A nanobody against Peptostreptococcus thioredoxin

The binder covers a surface of Peptostreptococcus thioredoxin made up of a strand, the helix near the C terminus and neighbouring loops, where hydrophobic side chains lie among charged ones. All structures and binding effects described here are predicted from computer-generated interfaces, and none is measured.

Target sequence: MKLLVWNKENSIEDVIKKDKIVILEFGSEVCGACKSINYKLSNWIEEREGIVGYYIAVEDNMELAAELGIFSSPVVMVYVEEALTIREAGYFGLEQILKDILRYKNLLEDK

Starting nanobody: QVQLVESGGGLVQAGGSLRLSCAASGSIFRFDNMGWYRQAPGKQREVVATSLGNGKTLYADSVKGRFTISRDNDKNTVDLQMNNLKPEDTADYYCRATHFPFRGPSDNYWGQGTQVTVSS

A model of the two together, with the target as the first chain:
């Protein structure tokens, strides 16, 4: 499943429950790196079960962004079993995030 | 400034038990996630057990039913009770703790590790 664009019809609390691992990417139209991150993350998610991702446009969701302490883009947040487990902002390596997600995913797959 | 200190490692016979402890010093905040990783010679580091910020615990399949993670949020400690130890549990065991500031990226802390050796 590729990254879905989050709409305000569903609460973030409901989104976090969509699967055992939920990835939120916060981005904006002025963010130079956001297209590359979105593409890589979408392709990586498509190959895997038990992971759902959402893209959240900060300029359209300023109240949520303020609530979560998000004042720049990109930001990646990863919830495992509804608990925030990874948060990266500013300079970060997407590949390290993906490795960490796989470590957690391996804990979940065999019941 | 923040330091994680593991203790409780050592040599034990197969079928035995060990309890690992990890204490944080210098922290002015409660950690969100705390857990145990291990690395055997020539292998990649793997997650053994994790205590998530919402209270849930996760275990590697190879240790389920034998290992129990517990934590004390007031003392910022996390323990791993290891029962029915097997030679394949031999590894360096590392404590990890994560804090999520209101703004910015997560802070991740690692201990220096404690060696566990299980002889047959």
């Amino acid at each position: 499943m590729k990254l879905l664009v989050w709409n305000k019809e569903n609460s973030i609390e409901d989104v976090i429950k969509k699967d055992k691992i939920v990835i939120l990417e916060f981005g904006s139209e002025v963010c130079g790196a956001c297209k590359s991150i979105n593409y890589k993350l979408s392709n990586w998610i498509e190959e895997r079960e038990g992971i759902v991702g959402y893209y959240i446009a900060v300029e359209d969701n300023m109240e949520l962004a303020a609530e979560l302490g998000i004042f720049s883009s990109p930001v990646v947040m990863v919830y495992v079993e509804e608990a925030l487990t990874i948060r990266e902002a500013g300079y970060f390596g997407l590949e390290q995030i993906l490795k960490d997600i796989l470590r957690y995913k391996n804990l979940l797959e065999d019941k | 400034q923040v330091q994680l200190v593991e203790s409780g490692g050592g040599l034990v016979q197969a079928g035995g038990s060990l309890r690992l402890s990890c204490a944080a010093s210098g922290s002015i905040f409660r950690f969100d996630n705390m857990g145990w990783y291990r690395q055997a010679p020539g292998k990649q580091r793997e997650v053994v057990a994790t205590s998530l910020g919402n209270g849930k615990t996760l275990y590697a399949d190879s240790v389920k039913g034998r290992f129990t993670i517990s934590r004390d949020n007031d003392k910022n400690t996390v323990d791993l009770q290891m029962n029915n130890l097997k030679p394949e549990d031999t590894a360096d065991y590392y404590c990890r703790a994560t804090h999520f500031p209101f703004r910015g990226p997560s802070d991740n802390y690692w201990g220096q590790g404690t060696q566990v050796t299980v002889s047959s």

Residues are numbered sequentially along each chain, not by an antibody scheme. Every replacement is in the binder, and each mutant is made from and compared with the template, the best design at that point.

Phe100Ser, in CDR3, is predicted to make the nanobody bind much worse. The phenylalanine lies along the target strand from Leu84 to Arg87, and with serine no reliable binding arrangement emerges. A small polar side chain probably leaves too much of that strand uncovered.

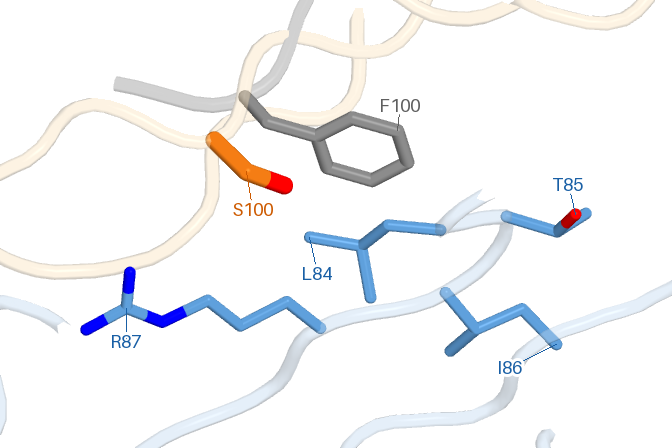
Phe100Ser beside target Leu84 to Arg87, with the old side chain in gray, the new one in orange and target residues in blue. Here and below, any dashes link polar atoms that lie close in one sampled model; the description keeps to bonds found in a majority of the models.

Computationally, the binder carrying Leu52Phe in CDR2 compares very unfavorably with the template. The leucine rests against target Ala83, while the mutant cannot be placed with any certainty. A rigid aromatic ring may be too bulky for this spot.

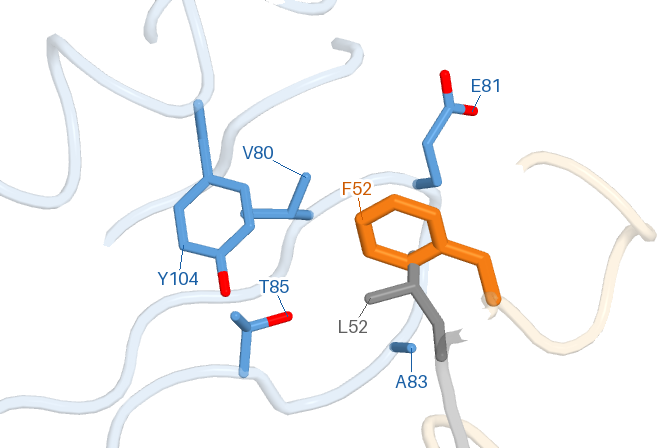
Leu52Phe with target Val80, Glu81, Ala83, Thr85 and Tyr104.

The model suggests that Thr98Ile, in CDR3, raises affinity. Threonine has no lasting contact with the target, whereas isoleucine just reaches target Thr85 and Tyr104, plausibly adding a little hydrophobic cover. Elsewhere, binder Lys56 settles against target Glu81, and binder Asp61 no longer sits near the like charge of target Asp110, although binder Val47 loses touch with target Arg103. This mutant becomes the template.

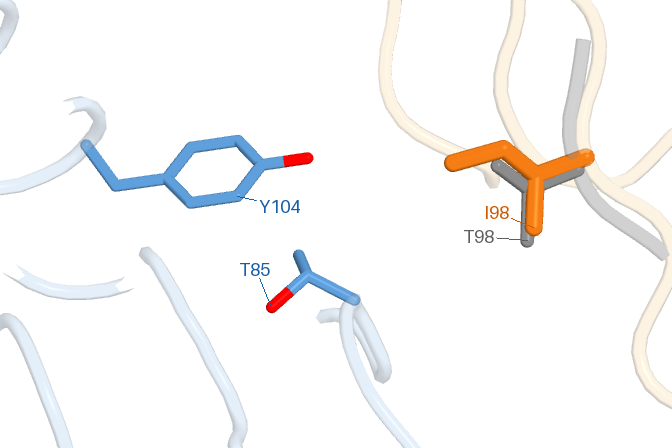
Thr98Ile with target Thr85 and Tyr104.

Following Ile28Ser in CDR1, the predicted complex is far less stable. Neither side chain holds a contact with the target, so the effect appears indirect, perhaps through the shape of the loops. Binder Phe102 comes away from target Gly69, Phe71 and Arg87, and binder Asp61 is again close to target Asp110. A new hydrogen bond from the backbone of binder Arg45 to target Arg103 evidently does not compensate.

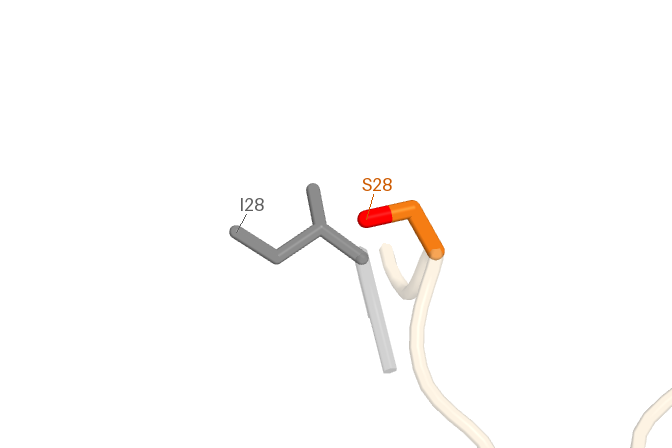
Ile28Ser, with the earlier binder laid onto the new pose and no target residue near enough to draw.

Asp107Tyr, in CDR3, leaves the nanobody's predicted binding about the same. Neither residue engages the target steadily, which fits the indifference to a change in both charge and size. The template keeps its aspartate.

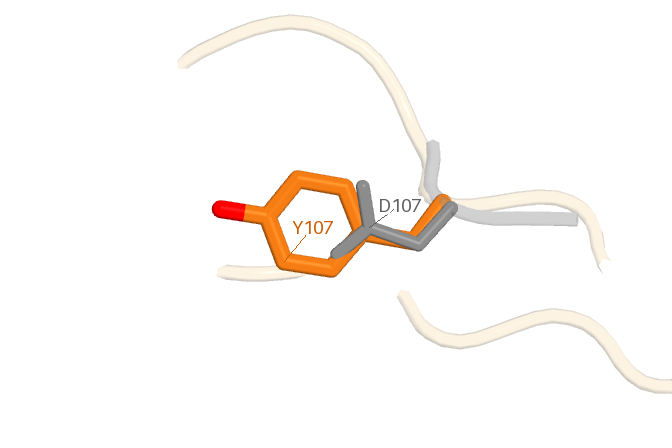
Asp107Tyr, with no target residue near enough to draw.

In the calculations, the binder with Leu58Ala in CDR2 fares far worse than the template. The leucine meets target Leu107 and Leu108 on the C-terminal helix, and the alanine mutant finds no dependable pose. A methyl group is presumably too short to complete this leucine cluster.

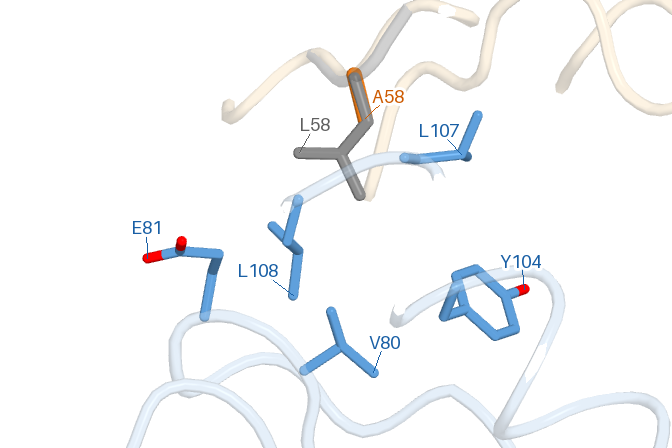
Leu58Ala laid onto the earlier pose, with target Val80, Glu81, Tyr104, Leu107 and Leu108.

Modelling suggests that Phe100Trp leaves affinity much lower than before. In place of the phenylalanine's fit along target Leu84 to Arg87, there is no well-defined complex. Taken with the serine result, this implies that size and shape matter here, and that a larger aromatic is no substitute.

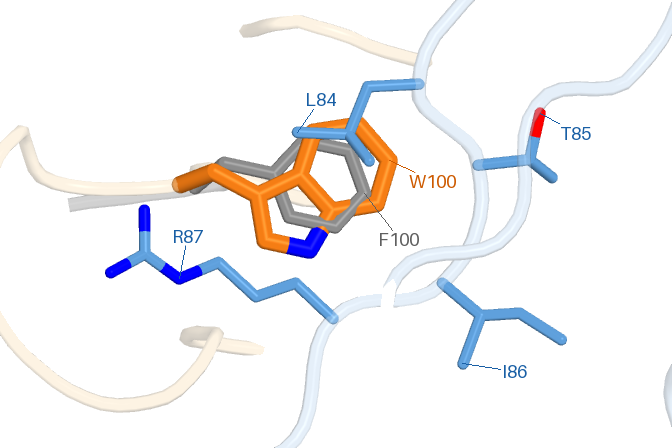
Phe100Trp with target Leu84, Thr85, Ile86 and Arg87.

After Asn33Asp in CDR1, the complex is expected to be less stable. Asparagine hydrogen-bonds to the backbone of target Leu84, whereas aspartate forms a salt bridge with target Arg103 in a different binding pose. Aspartate lacks the amide's hydrogen-bond donor, and the new ion pair apparently does not make up for the rearrangement.

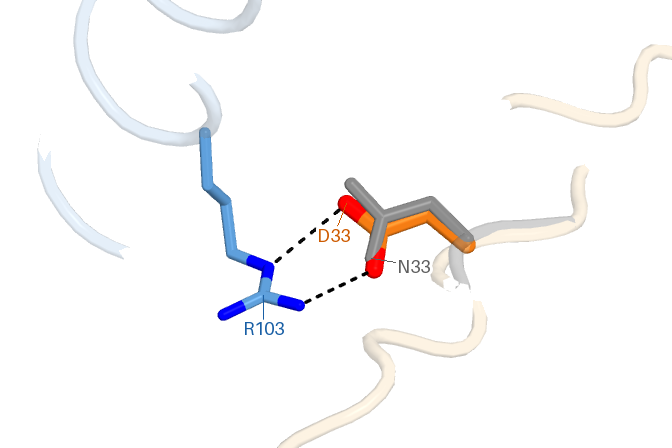
Asn33Asp with target Arg103, the earlier binder laid onto the new pose.

Together, Asn33Ser in CDR1 and Gly53Trp and Lys56Ala in CDR2 make predicted binding much worse. In the template, Asn33 bonds to the backbone of target Leu84, Gly53 grazes target Ala83, and Lys56 forms a salt bridge with target Glu81. The mutant has no trustworthy placement. Lost polar contacts and crowding by tryptophan are both plausible causes, but they cannot be separated.

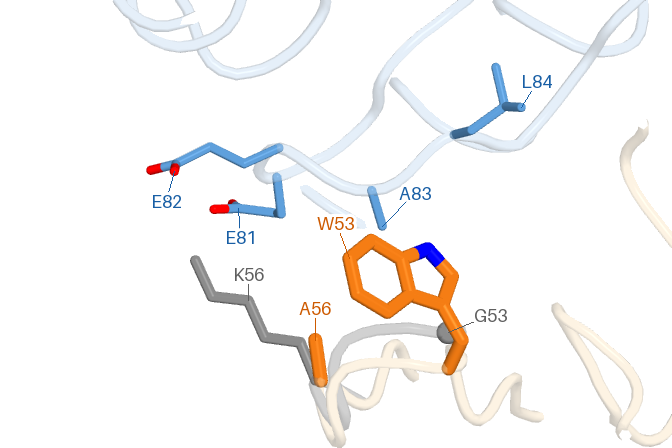
Gly53Trp and Lys56Ala laid onto the earlier pose, with target Glu81 to Leu84.

Computationally, the binder carrying Arg103Gly, Asp107Tyr and Asn108Asp, all in CDR3, compares favorably with the template. Binder Arg103 had leaned on target Phe71, and the glycine only brushes target Gly69, Phe71 and Arg87. Binder Tyr107 makes no steady contact, and binder Asp108, unlike the uninvolved asparagine, lies near the like charge of target Asp100. Binder Arg96 gains a salt bridge to that same aspartate and binder Val47 regains target Arg103, while binder Phe102 loses its backbone hydrogen bond to target Arg87. Asp107Tyr alone made little difference, but no single replacement can be credited. All three pass into the template.

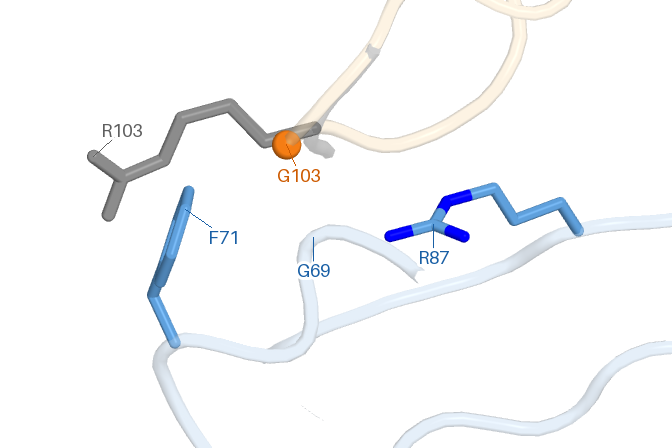
Arg103Gly with target Gly69, Phe71 and Arg87.

The model indicates that Thr50Ile and Leu58Asn in CDR2, with Phe102Tyr in CDR3, lower affinity sharply. In the template, Thr50 skims target Tyr104 and Leu107, Leu58 meets target Leu107 and Leu108, and Phe102 covers target Leu68, Gly69 and Phe71. No convincing complex results for the mutant. A polar amide in the leucine cluster is a reasonable suspect, given the alanine result there, but the other replacements may contribute.

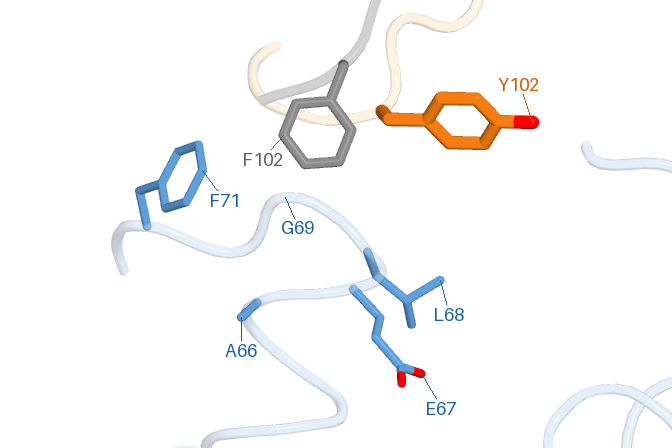
Phe102Tyr laid onto the earlier pose, with target Ala66 to Gly69 and Phe71.

With Phe100Tyr, the modelled complex is less stable. Tyrosine still lies along target Leu84 to Ile86 and hydrogen-bonds to the backbone of Thr85, but it gives up Arg87. Binder Ser106 also loses its hydrogen bonds to target Arg87, binder Asn33 switches from target Leu84 to Tyr104, and binder Leu52 reaches target Val80. Accommodating the hydroxyl seems to cost more along the strand than it returns, so phenylalanine stays.

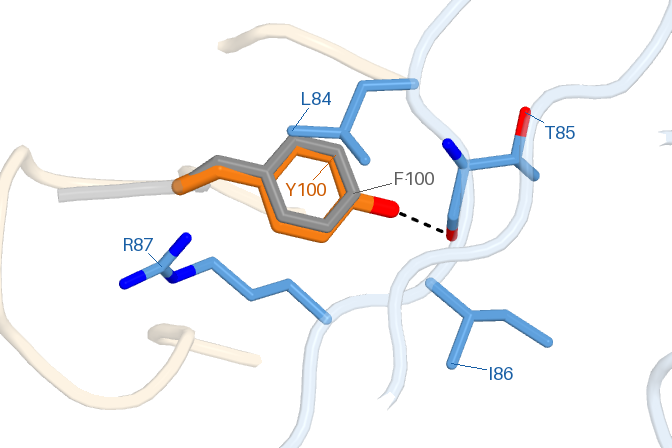
Phe100Tyr with target Leu84, Thr85, Ile86 and Arg87.

Asn33Glu is predicted to make the nanobody bind better. The hydrogen bond to the backbone of target Leu84 gives way to one with target Tyr104, against which the glutamate also rests. Binder Tyr37 now touches and hydrogen-bonds to target Arg103, and binder Leu52 extends to target Val80. The salt bridge from binder Arg96 to target Asp100 is lost, as is the backbone pairing of binder Ser106 with target Arg87. Since aspartate did worse on an earlier template, the benefit probably owes more to glutamate's extra reach than to charge alone. Glu33 is carried forward.

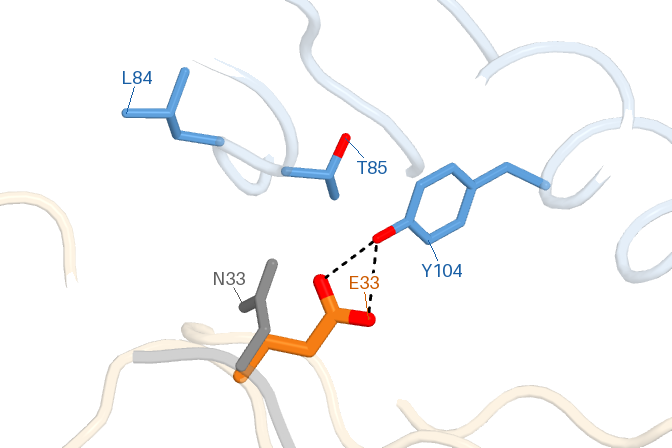
Asn33Glu with target Leu84, Thr85 and Tyr104.

By computation, the binder bearing Glu33Asp in CDR1, with Phe102Ser and Gly103Leu in CDR3, falls far behind the template. These replacements shorten the side chain that reaches target Tyr104, remove the ring covering target Leu68, Gly69 and Phe71, and add bulk where glycine lightly met the target. The mutant's position is left unresolved. The first two changes look costly, though none is tested alone on this template.

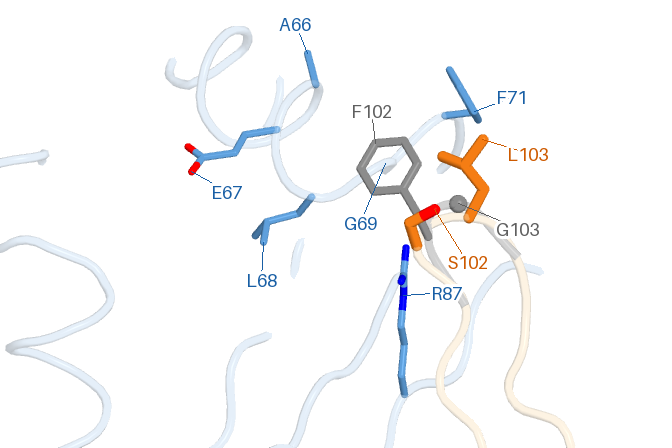
Phe102Ser and Gly103Leu with target Ala66 to Gly69, Phe71 and Arg87.

The model suggests that Gly103Ile leaves affinity roughly where it was. Where glycine made only glancing contacts, isoleucine sits against target Phe71, but binder Phe102 loses that same partner. Binder Phe102 and Ser106 recover backbone hydrogen bonds to target Arg87. The gains and the loss appear to cancel, and the template retains glycine.

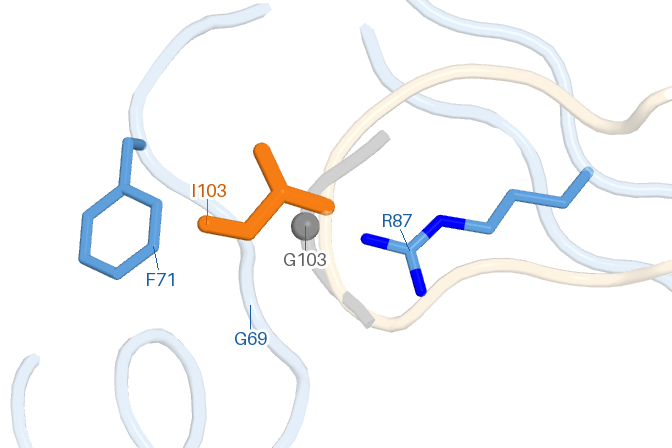
Gly103Ile with target Gly69, Phe71 and Arg87.

Following Gly53Met in CDR2, the computed complex is much less stable. Glycine only grazes target Ala83, whereas methionine presses against target Leu84 and Thr85, and the interface shifts. Binder Phe100 loses target Leu84, binder Phe102 loses target Phe71, and binder Asp61 leaves target Lys111. New contacts appear, including a salt bridge from binder Glu33 to target Arg103, but they seem a poor exchange for the displaced aromatic packing.

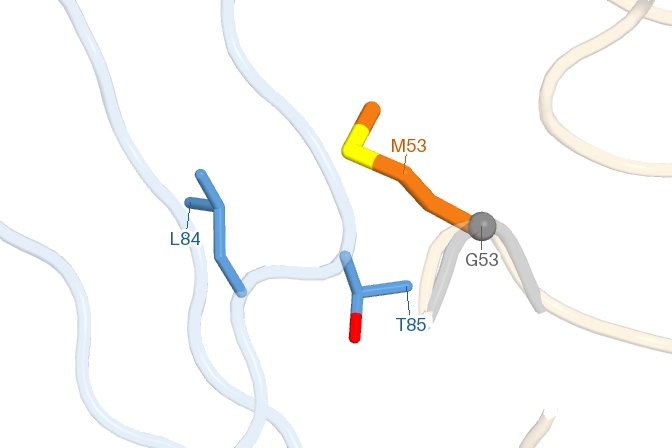
Gly53Met with target Leu84 and Thr85, the earlier binder laid onto the new pose.

The best design overall is the template carrying Asn33Glu, Thr98Ile, Arg103Gly, Asp107Tyr and Asn108Asp. It is predicted to bind far better than the starting nanobody, and its interface is modelled with confidence.

Final nanobody: QVQLVESGGGLVQAGGSLRLSCAASGSIFRFDEMGWYRQAPGKQREVVATSLGNGKTLYADSVKGRFTISRDNDKNTVDLQMNNLKPEDTADYYCRAIHFPFGGPSYDYWGQGTQVTVSS

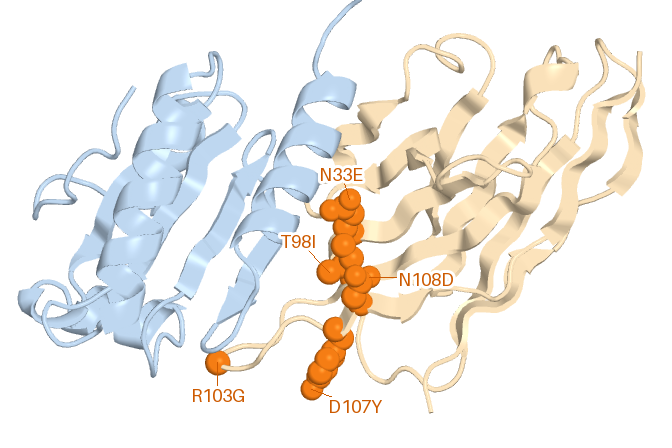
The whole final complex, with the target in pale blue, the binder in pale orange and side chains that differ from the start as orange spheres.

The predictions favor closely fitted hydrophobic side chains on this target. Binder position 100 prefers phenylalanine along target Leu84 to Arg87, over serine, tryptophan or tyrosine. Leu58 suits target Leu107 and Leu108, Leu52 suits target Val80 and Ala83, and isoleucine improves on threonine at binder position 98. Binder Phe102 covers target Leu68, Gly69 and Phe71 and looks worth keeping, though it is only replaced in combinations. Among polar contacts, the favored design has glutamate at binder position 33 reaching target Tyr104, binder Tyr37 bonding to target Arg103, and binder Lys56 paired with target Glu81.

Binder positions 103 and 107 tolerate some variety. The predictions argue against bulk in place of binder Gly53, an aromatic ring at position 52, a short side chain at 58, and serine in place of Ile28, even though that residue has no steady target contact. They also suggest avoiding new salt bridges or hydrogen bonds that come at the price of the fit along the target strand.